Tuning a nanobody against a bacterial manganese transport regulator

The target, a bacterial manganese transport regulator: MRSRNQEDYLRAIYCLYEEKKTGVKSSDISKYLEVSRASVSEMLKKLSGKQLVICEPYSLVILTKKGYDESLELTYKHRIIEVFLEDVLKCPDDTIHEEAHALEHAFSLDAVKRLEKLLKNPVICPDGKHIPKFK

The starting binder, a 120-residue nanobody: DVQLVESGGGLVQAGGSLRLSCAASGFTFSDYIMYWGRQAPGKGREWVSFITPDSSLTAYASSVKGRFTISRDNAKNTLYLQMNNLKPEDTALYYCAKEQAGSNGATASWGQGTQVTVSS

Computed backbone of the complex, before any changes:
Amino acid sequence: MRSRNQEDYLRAIYCLYEEKKTGVKSSDISKYLEVSRASVSEMLKKLSGKQLVICEPYSLVILTKKGYDESLELTYKHRIIEVFLEDVLKCPDDTIHEEAHALEHAFSLDAVKRLEKLLKNPVICPDGKHIPKFK
Amino acid sequence: DVQLVESGGGLVQAGGSLRLSCAASGFTFSDYIMYWGRQAPGKGREWVSFITPDSSLTAYASSVKGRFTISRDNAKNTLYLQMNNLKPEDTALYYCAKEQAGSNGATASWGQGTQVTVSS
Repeated sequence: MRSRNQEDYLRAIYCLYEEKKTGVKSSDISKYLEVSRASVSEMLKKLSGKQLVICEPYSLVILTKKGYDESLELTYKHRIIEVFLEDVLKCPDDTIHEEAHALEHAFSLDAVKRLEKLLKNPVICPDGKHIPKFK
Repeated sequence: DVQLVESGGGLVQAGGSLRLSCAASGFTFSDYIMYWGRQAPGKGREWVSFITPDSSLTAYASSVKGRFTISRDNAKNTLYLQMNNLKPEDTALYYCAKEQAGSNGATASWGQGTQVTVSS
């Protein structure tokens, strides 16, 4: 069973690569998640032990195939849920990200796929980012 | 056996362009993150770029961002690197990889490389 902290890191790494398109360092993750460098280092060791990331000694946190697949699923779920919160529930803009973050861990992938169809297959989330295609 | 065959290198003047190709066989190309790396004379290998199986994520070393573009054609099992505005410091042996070296990997696989030489 995966903890929410692990899933938060995987999604953060995905989002950082999507936005920066350069190498992602532990300091980038620390700033993005607003956690200490020590906490990032400990979690990256755990993720590396699970073969979800590769940590280069000098800078880079690189997703493995397994880590990419898991981060893709999490990002897909998060962004579909954001559309639901904005378009259906009419949540205030400043609450959408936090609510989606909480709900992404509660919804099964199947439930999110059904939600996607209900929402008429959106392609862009409220933040203007692309919703990954997920099979 | 995994095979990765790079091509498209050559001699080019600074400011010029080259397009590198990497033909892949011996594995399910569409399942893997693919990488470009390079090695300049007297230096260690340097990561250049990667692209995910569905091309949804790409990333570049800071030294090449904005000038190089990675792409893939999964139907042709081919990885590409479009290199624009080339600089003398881009001179290196360029090779593709199925997984980056140092993945604790008996599974790391590299091509022989294609030489890029940028004259000033």

The site spans target helices carrying Tyr14, Tyr17, Glu18 and Tyr68, a loop from Lys21 to Gly23, and strand residues Leu60 and Ile62. The nanobody meets it largely through CDR2, one of its variable loops, with help from CDR1 and the framework. Residues are numbered sequentially along each chain, not by an antibody scheme.

All structures and binding effects here are computed predictions, not experimental measurements. Each trial is compared with the parent sequence, meaning the best design so far.

1. Problem: Does L57D, in CDR2, weaken binding? Solution: Yes, predicted binding falls sharply. The binder's Leu57 rests against target Tyr14, Tyr17, Glu18 and Tyr68, whereas the aspartate variant has no reliable bound pose. A negative charge probably suits neither the aromatic rings nor the nearby glutamate.

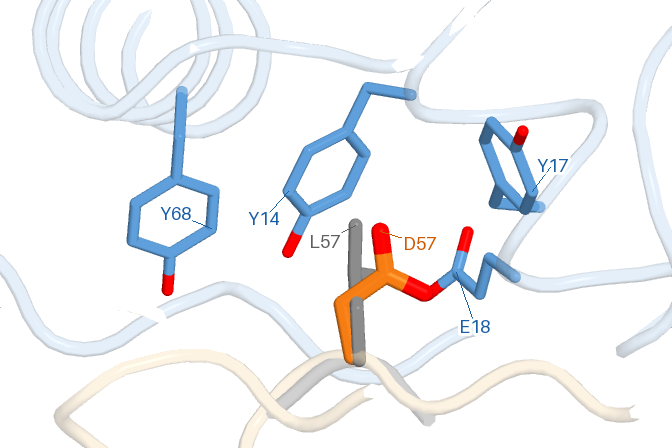
L57D is overlaid on the parent's pose beside target Tyr14, Tyr17, Glu18 and Tyr68, with the old side chain gray, the new one orange and target residues blue. Here and below, any dashes link polar atoms that lie close in one sampled model; the text follows the consensus of the predictions, so the two can differ.

2. Problem: Is A59N, in CDR2, likely to harm binding? Solution: No, it is predicted to be neutral. Binder Ala59 touches target Tyr17, Lys21 and Thr22, while asparagine hydrogen-bonds to the backbone of Tyr17, Thr22 and Gly23. The pose shifts, making some contacts elsewhere and breaking others, so gains and losses may cancel. Alanine stays.

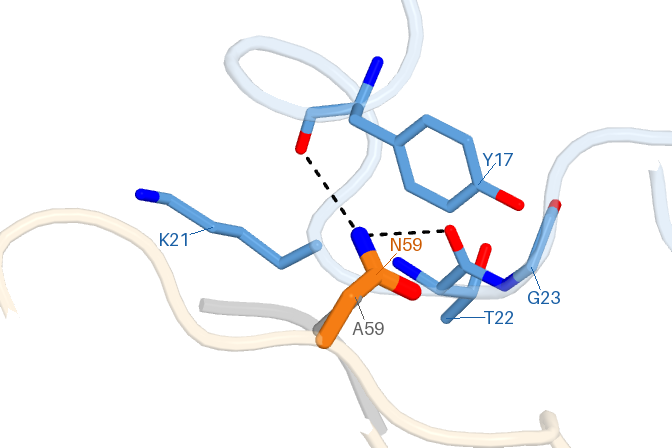
A59N is shown with target Tyr17, Lys21, Thr22 and Gly23.

3. Problem: Does F50S, in CDR2, make the nanobody bind better? Solution: No, it is predicted to bind far worse. Binder Phe50 lies against target Tyr17, and with serine the complex cannot be placed with confidence. A small polar group presumably cannot replace the ring's broad surface.

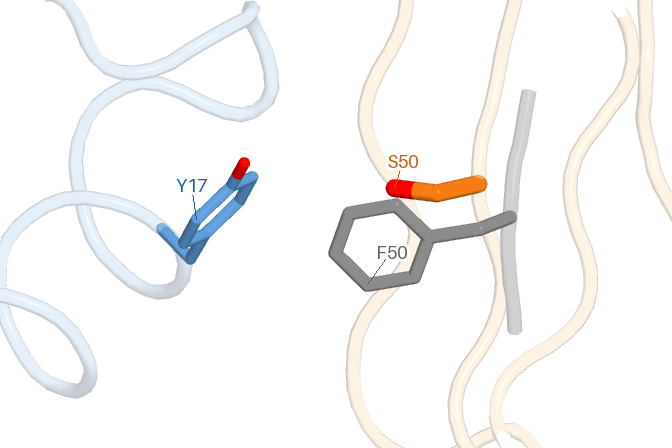
F50S is shown with target Tyr17.

4. Problem: Consider L57N. Does it raise, lower or preserve binding? Solution: It lowers predicted binding. Leucine's fit among the target tyrosines gives way to an uncertain pose. Asparagine is uncharged, which suggests that losing the hydrophobic side chain is costly even without aspartate's charge.

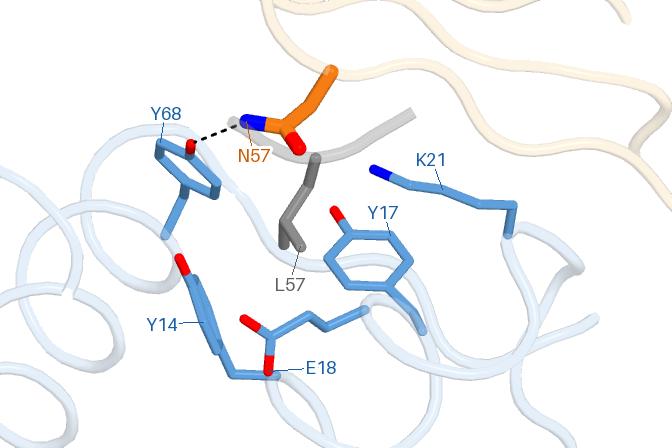
L57N is shown with target Tyr14, Tyr17, Glu18, Lys21 and Tyr68.

5. Problem: Say whether S56T, in CDR2, raises, lowers or preserves binding. Solution: It raises predicted binding, and Thr56 joins the parent sequence. Serine hydrogen-bonds to target Tyr68, while threonine only grazes Tyr14 and Tyr68. Elsewhere, binder Ile33 now meets target Thr64, and binder Asp54 settles against Tyr68. The benefit may be indirect, since threonine's own contacts do not explain it.

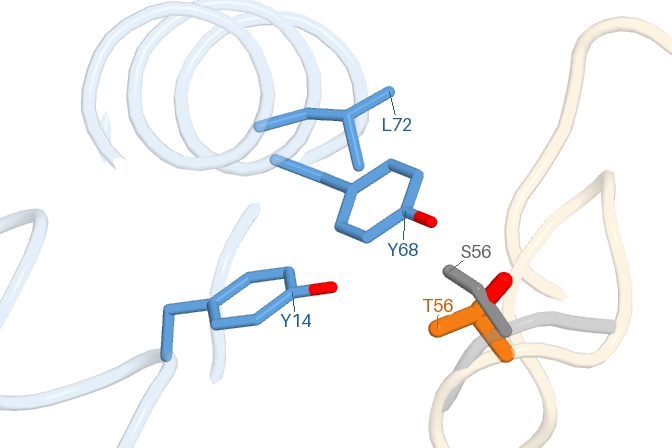
S56T is shown with target Tyr14, Tyr68 and Leu72.

6. Problem: Might A108L, in CDR3, make this a weaker binder? Solution: Not weaker; it is predicted to be stronger, and Leu108 is carried forward. Alanine makes no lasting contact, but leucine reaches Ile54 on a target strand, plausibly burying more hydrophobic surface. Binder Ile33 also gains contact with target Leu63 and Tyr68, and binder Tyr35 gains a hydrogen bond to the Leu63 backbone.

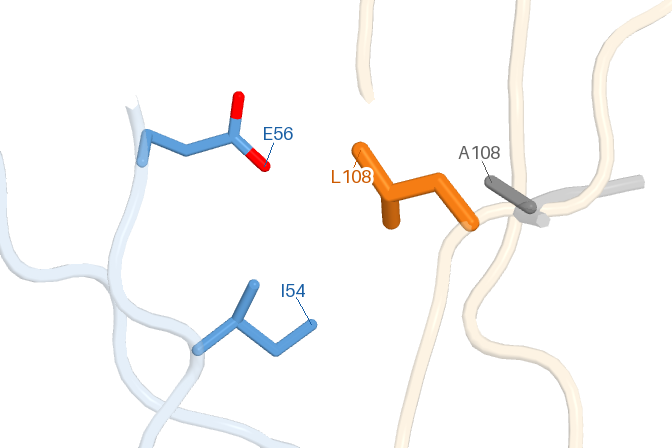
A108L is shown with target Ile54 and Glu56.

7. Problem: Does Y35F, in CDR1, weaken binding? Solution: Yes, the predicted loss is large. Phenylalanine still leans on target Ile62 but lacks the hydroxyl that bonds to the Leu63 backbone. Binder Ile33 also loses target Thr64, while binder Tyr32 picks up target Lys65. With the ring contact intact, the missing hydrogen bond is the likeliest cause.

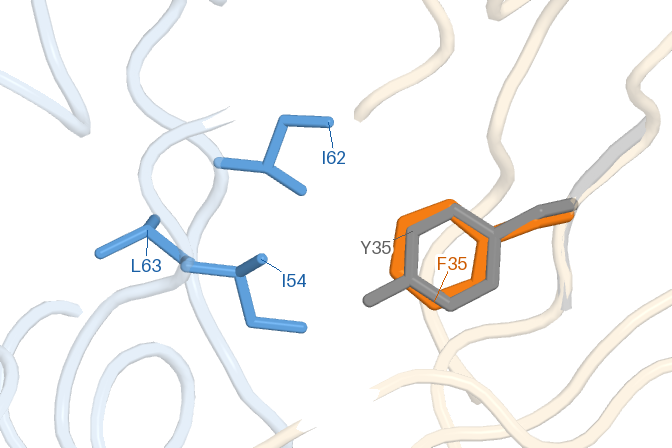
Y35F is shown with target Ile54, Ile62 and Leu63.

8. Problem: Is T56G likely to harm binding? Solution: No, the prediction is neutral. Threonine skims target Tyr14 and Tyr68, and glycine skims only Tyr68. That glycine does about as well argues against crediting threonine's extra methyl group for the earlier gain. Thr56 stays.

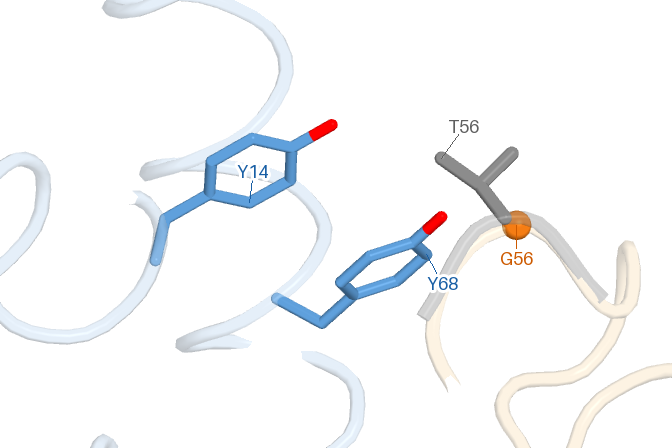
T56G is shown with target Tyr14 and Tyr68.

9. Problem: Does D54N, in CDR2, improve binding? Solution: No, predicted binding stays about the same. Asparagine keeps the hydrogen bond to target Tyr68, though it loses aspartate's close packing there. The negative charge seems dispensable, but with no gain, Asp54 remains.

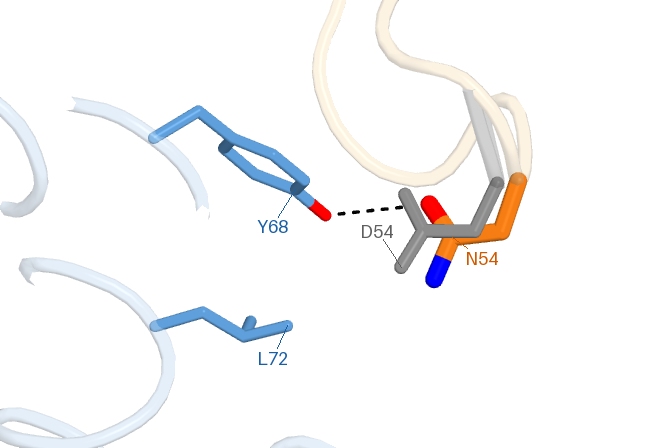
D54N is shown with target Tyr68 and Leu72.

10. Problem: Consider L57I. Does binding rise, fall or hold? Solution: It is predicted to fall. Isoleucine keeps target Tyr14 and Tyr17 but loses Glu18 and Tyr68, and a new hydrogen bond from the binder's Ala106 backbone to target Gln51 does not compensate. Isoleucine matches leucine in size but branches nearer the backbone, so shape appears to matter.

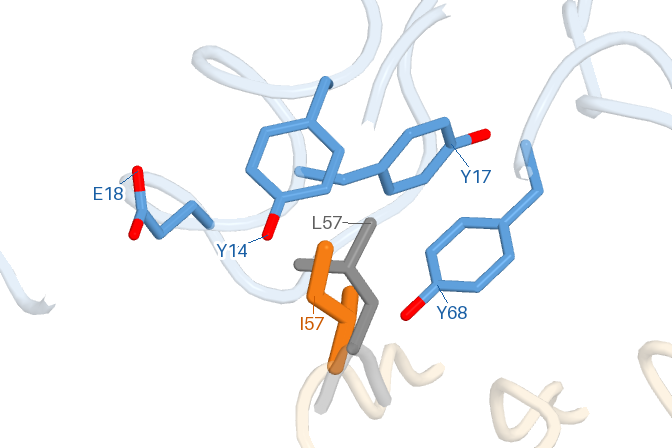
L57I is shown with target Tyr14, Tyr17, Glu18 and Tyr68.

11. Problem: Say whether D31R, in CDR1, raises, lowers or preserves binding. Solution: It preserves predicted binding. Both side chains touch target Lys65, though arginine brings a like charge close to that lysine and to target Lys135. Any repulsion may be mild, or offset by the bond from binder Ala106 to target Gln51, which appears here too. Asp31 stays.

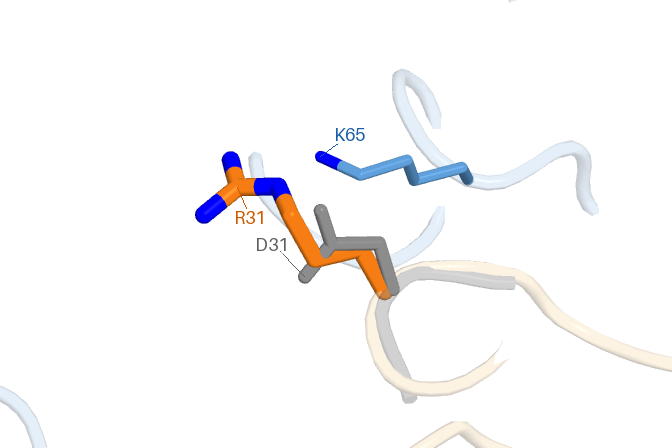
D31R is shown with target Lys65.

12. Problem: Might L57V make this a weaker binder? Solution: Yes, it is predicted to be much weaker. Valine only brushes target Tyr14 and Tyr17 and loses leucine's contacts with Glu18 and Tyr68. It is hydrophobic, but apparently too short to fill the space.

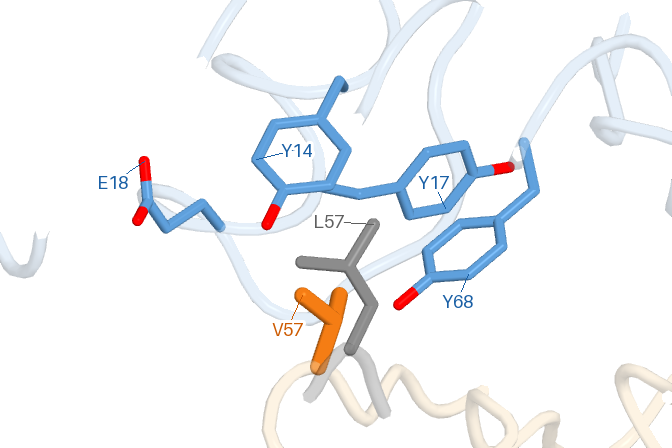
L57V is shown with target Tyr14, Tyr17, Glu18 and Tyr68.

13. Problem: Does D31W weaken binding? Solution: No, modelled binding looks unaffected. Tryptophan makes only glancing contact with target Lys65, where aspartate sits snugly. Elsewhere, the backbones of binder Tyr60 and Ala106 gain hydrogen bonds to target Gly23 and Gln51, respectively. Position 31 seems tolerant, and the parent sequence stands.

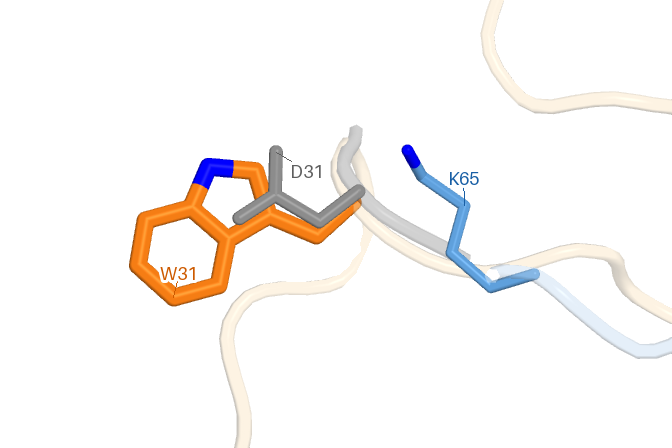
D31W is shown with target Lys65.

14. Problem: Is G105N, in CDR3, likely to be harmful? Solution: No, it is expected to be neutral. Glycine hardly reaches target Gln51, while asparagine hydrogen-bonds to target Ser48 and the Gly49 backbone. These bonds may merely replace ones to water, and Gly105 is retained.

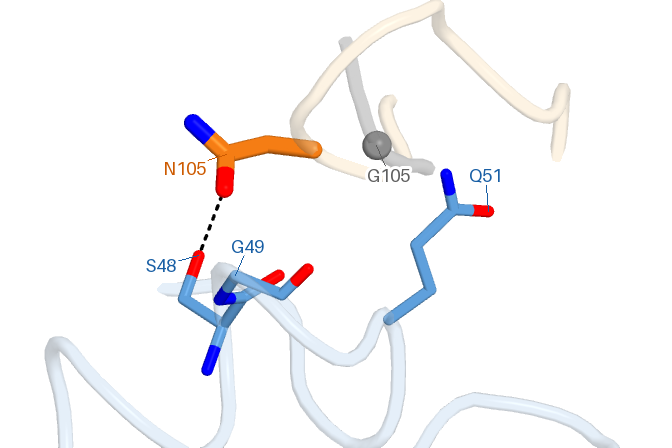
G105N is shown with target Ser48, Gly49 and Gln51.

15. Problem: Does D54Y make the nanobody bind better? Solution: No, it is predicted to bind worse. Aspartate lies against target Tyr68 and hydrogen-bonds to it, but tyrosine finds no stable contact. Since asparagine is tolerated, this position probably suits a short polar side chain that can keep the bond.

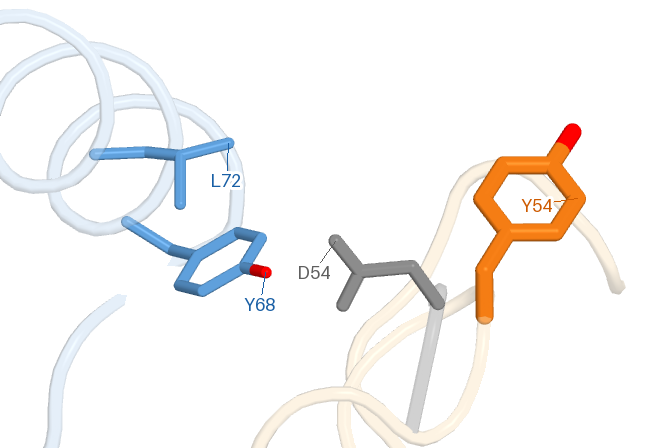
D54Y is shown with target Tyr68 and Leu72.

16. Problem: Consider G102T, in CDR3. Does it raise, lower or preserve binding? Solution: It raises predicted binding, and Thr102 is kept. Both glycine and threonine have only marginal contact with target Gln51, so direct contacts do not explain the gain. The backbone of binder Gly105 now hydrogen-bonds to Gln51, hinting that the less flexible threonine steadies the loop.

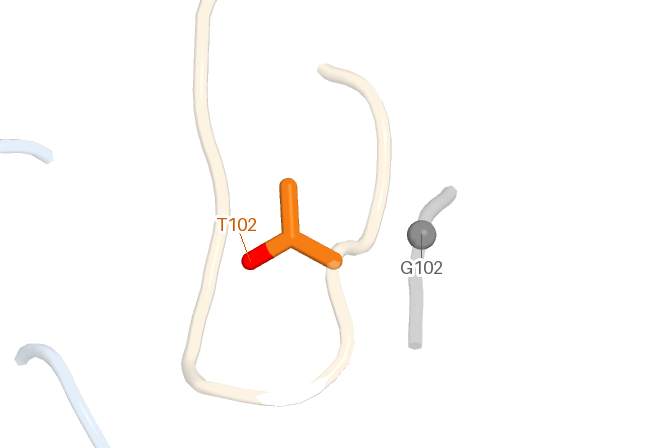
G102T is shown with no target residue close enough to be drawn.

The best design overall carries S56T/G102T/A108L. It is predicted to bind far better than the starting nanobody, and its interface is modelled with confidence.

Its sequence: DVQLVESGGGLVQAGGSLRLSCAASGFTFSDYIMYWGRQAPGKGREWVSFITPDSTLTAYASSVKGRFTISRDNAKNTLYLQMNNLKPEDTALYYCAKEQATSNGATLSWGQGTQVTVSS

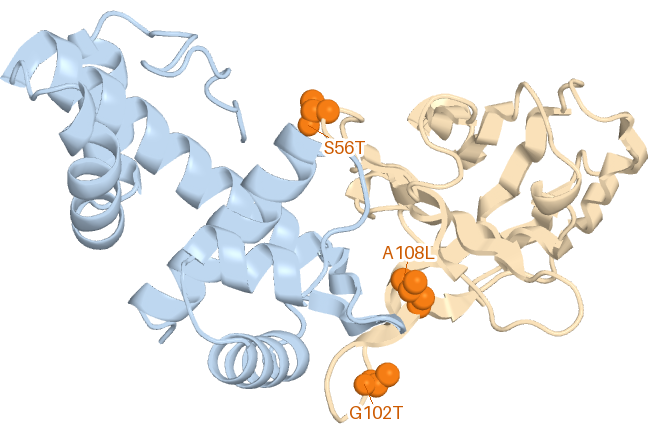
The final complex has the target in pale blue, the binder in pale orange and the side chains that differ from the start as orange spheres.

So what does this target want from a binder? Around its helical tyrosines, the predictions favor leucine at binder position 57, an aromatic ring at 50, and a short hydrogen-bonding side chain, aspartate or asparagine, at 54. Threonine and glycine fare similarly at 56, although threonine does bond to target Tyr68 in the final model.

Along the target's strands, the predictions favor tyrosine at binder position 35, its hydroxyl reaching the target's Leu63 backbone, and leucine at 108, which ends up against target Ile54 and Ile62. Threonine is preferred to glycine at 102, perhaps for loop shape. Framework residues Trp47, Tyr60 and Lys65 of the binder also touch the target, but remain untested.

The changes to avoid, by these predictions, are polar, shorter or beta-branched replacements for Leu57, serine at 50, a bulky ring at 54 and loss of the Tyr35 hydroxyl. Extra hydrogen bonds at 59 or 105, and a change of charge or size at 31, bring no clear predicted gain.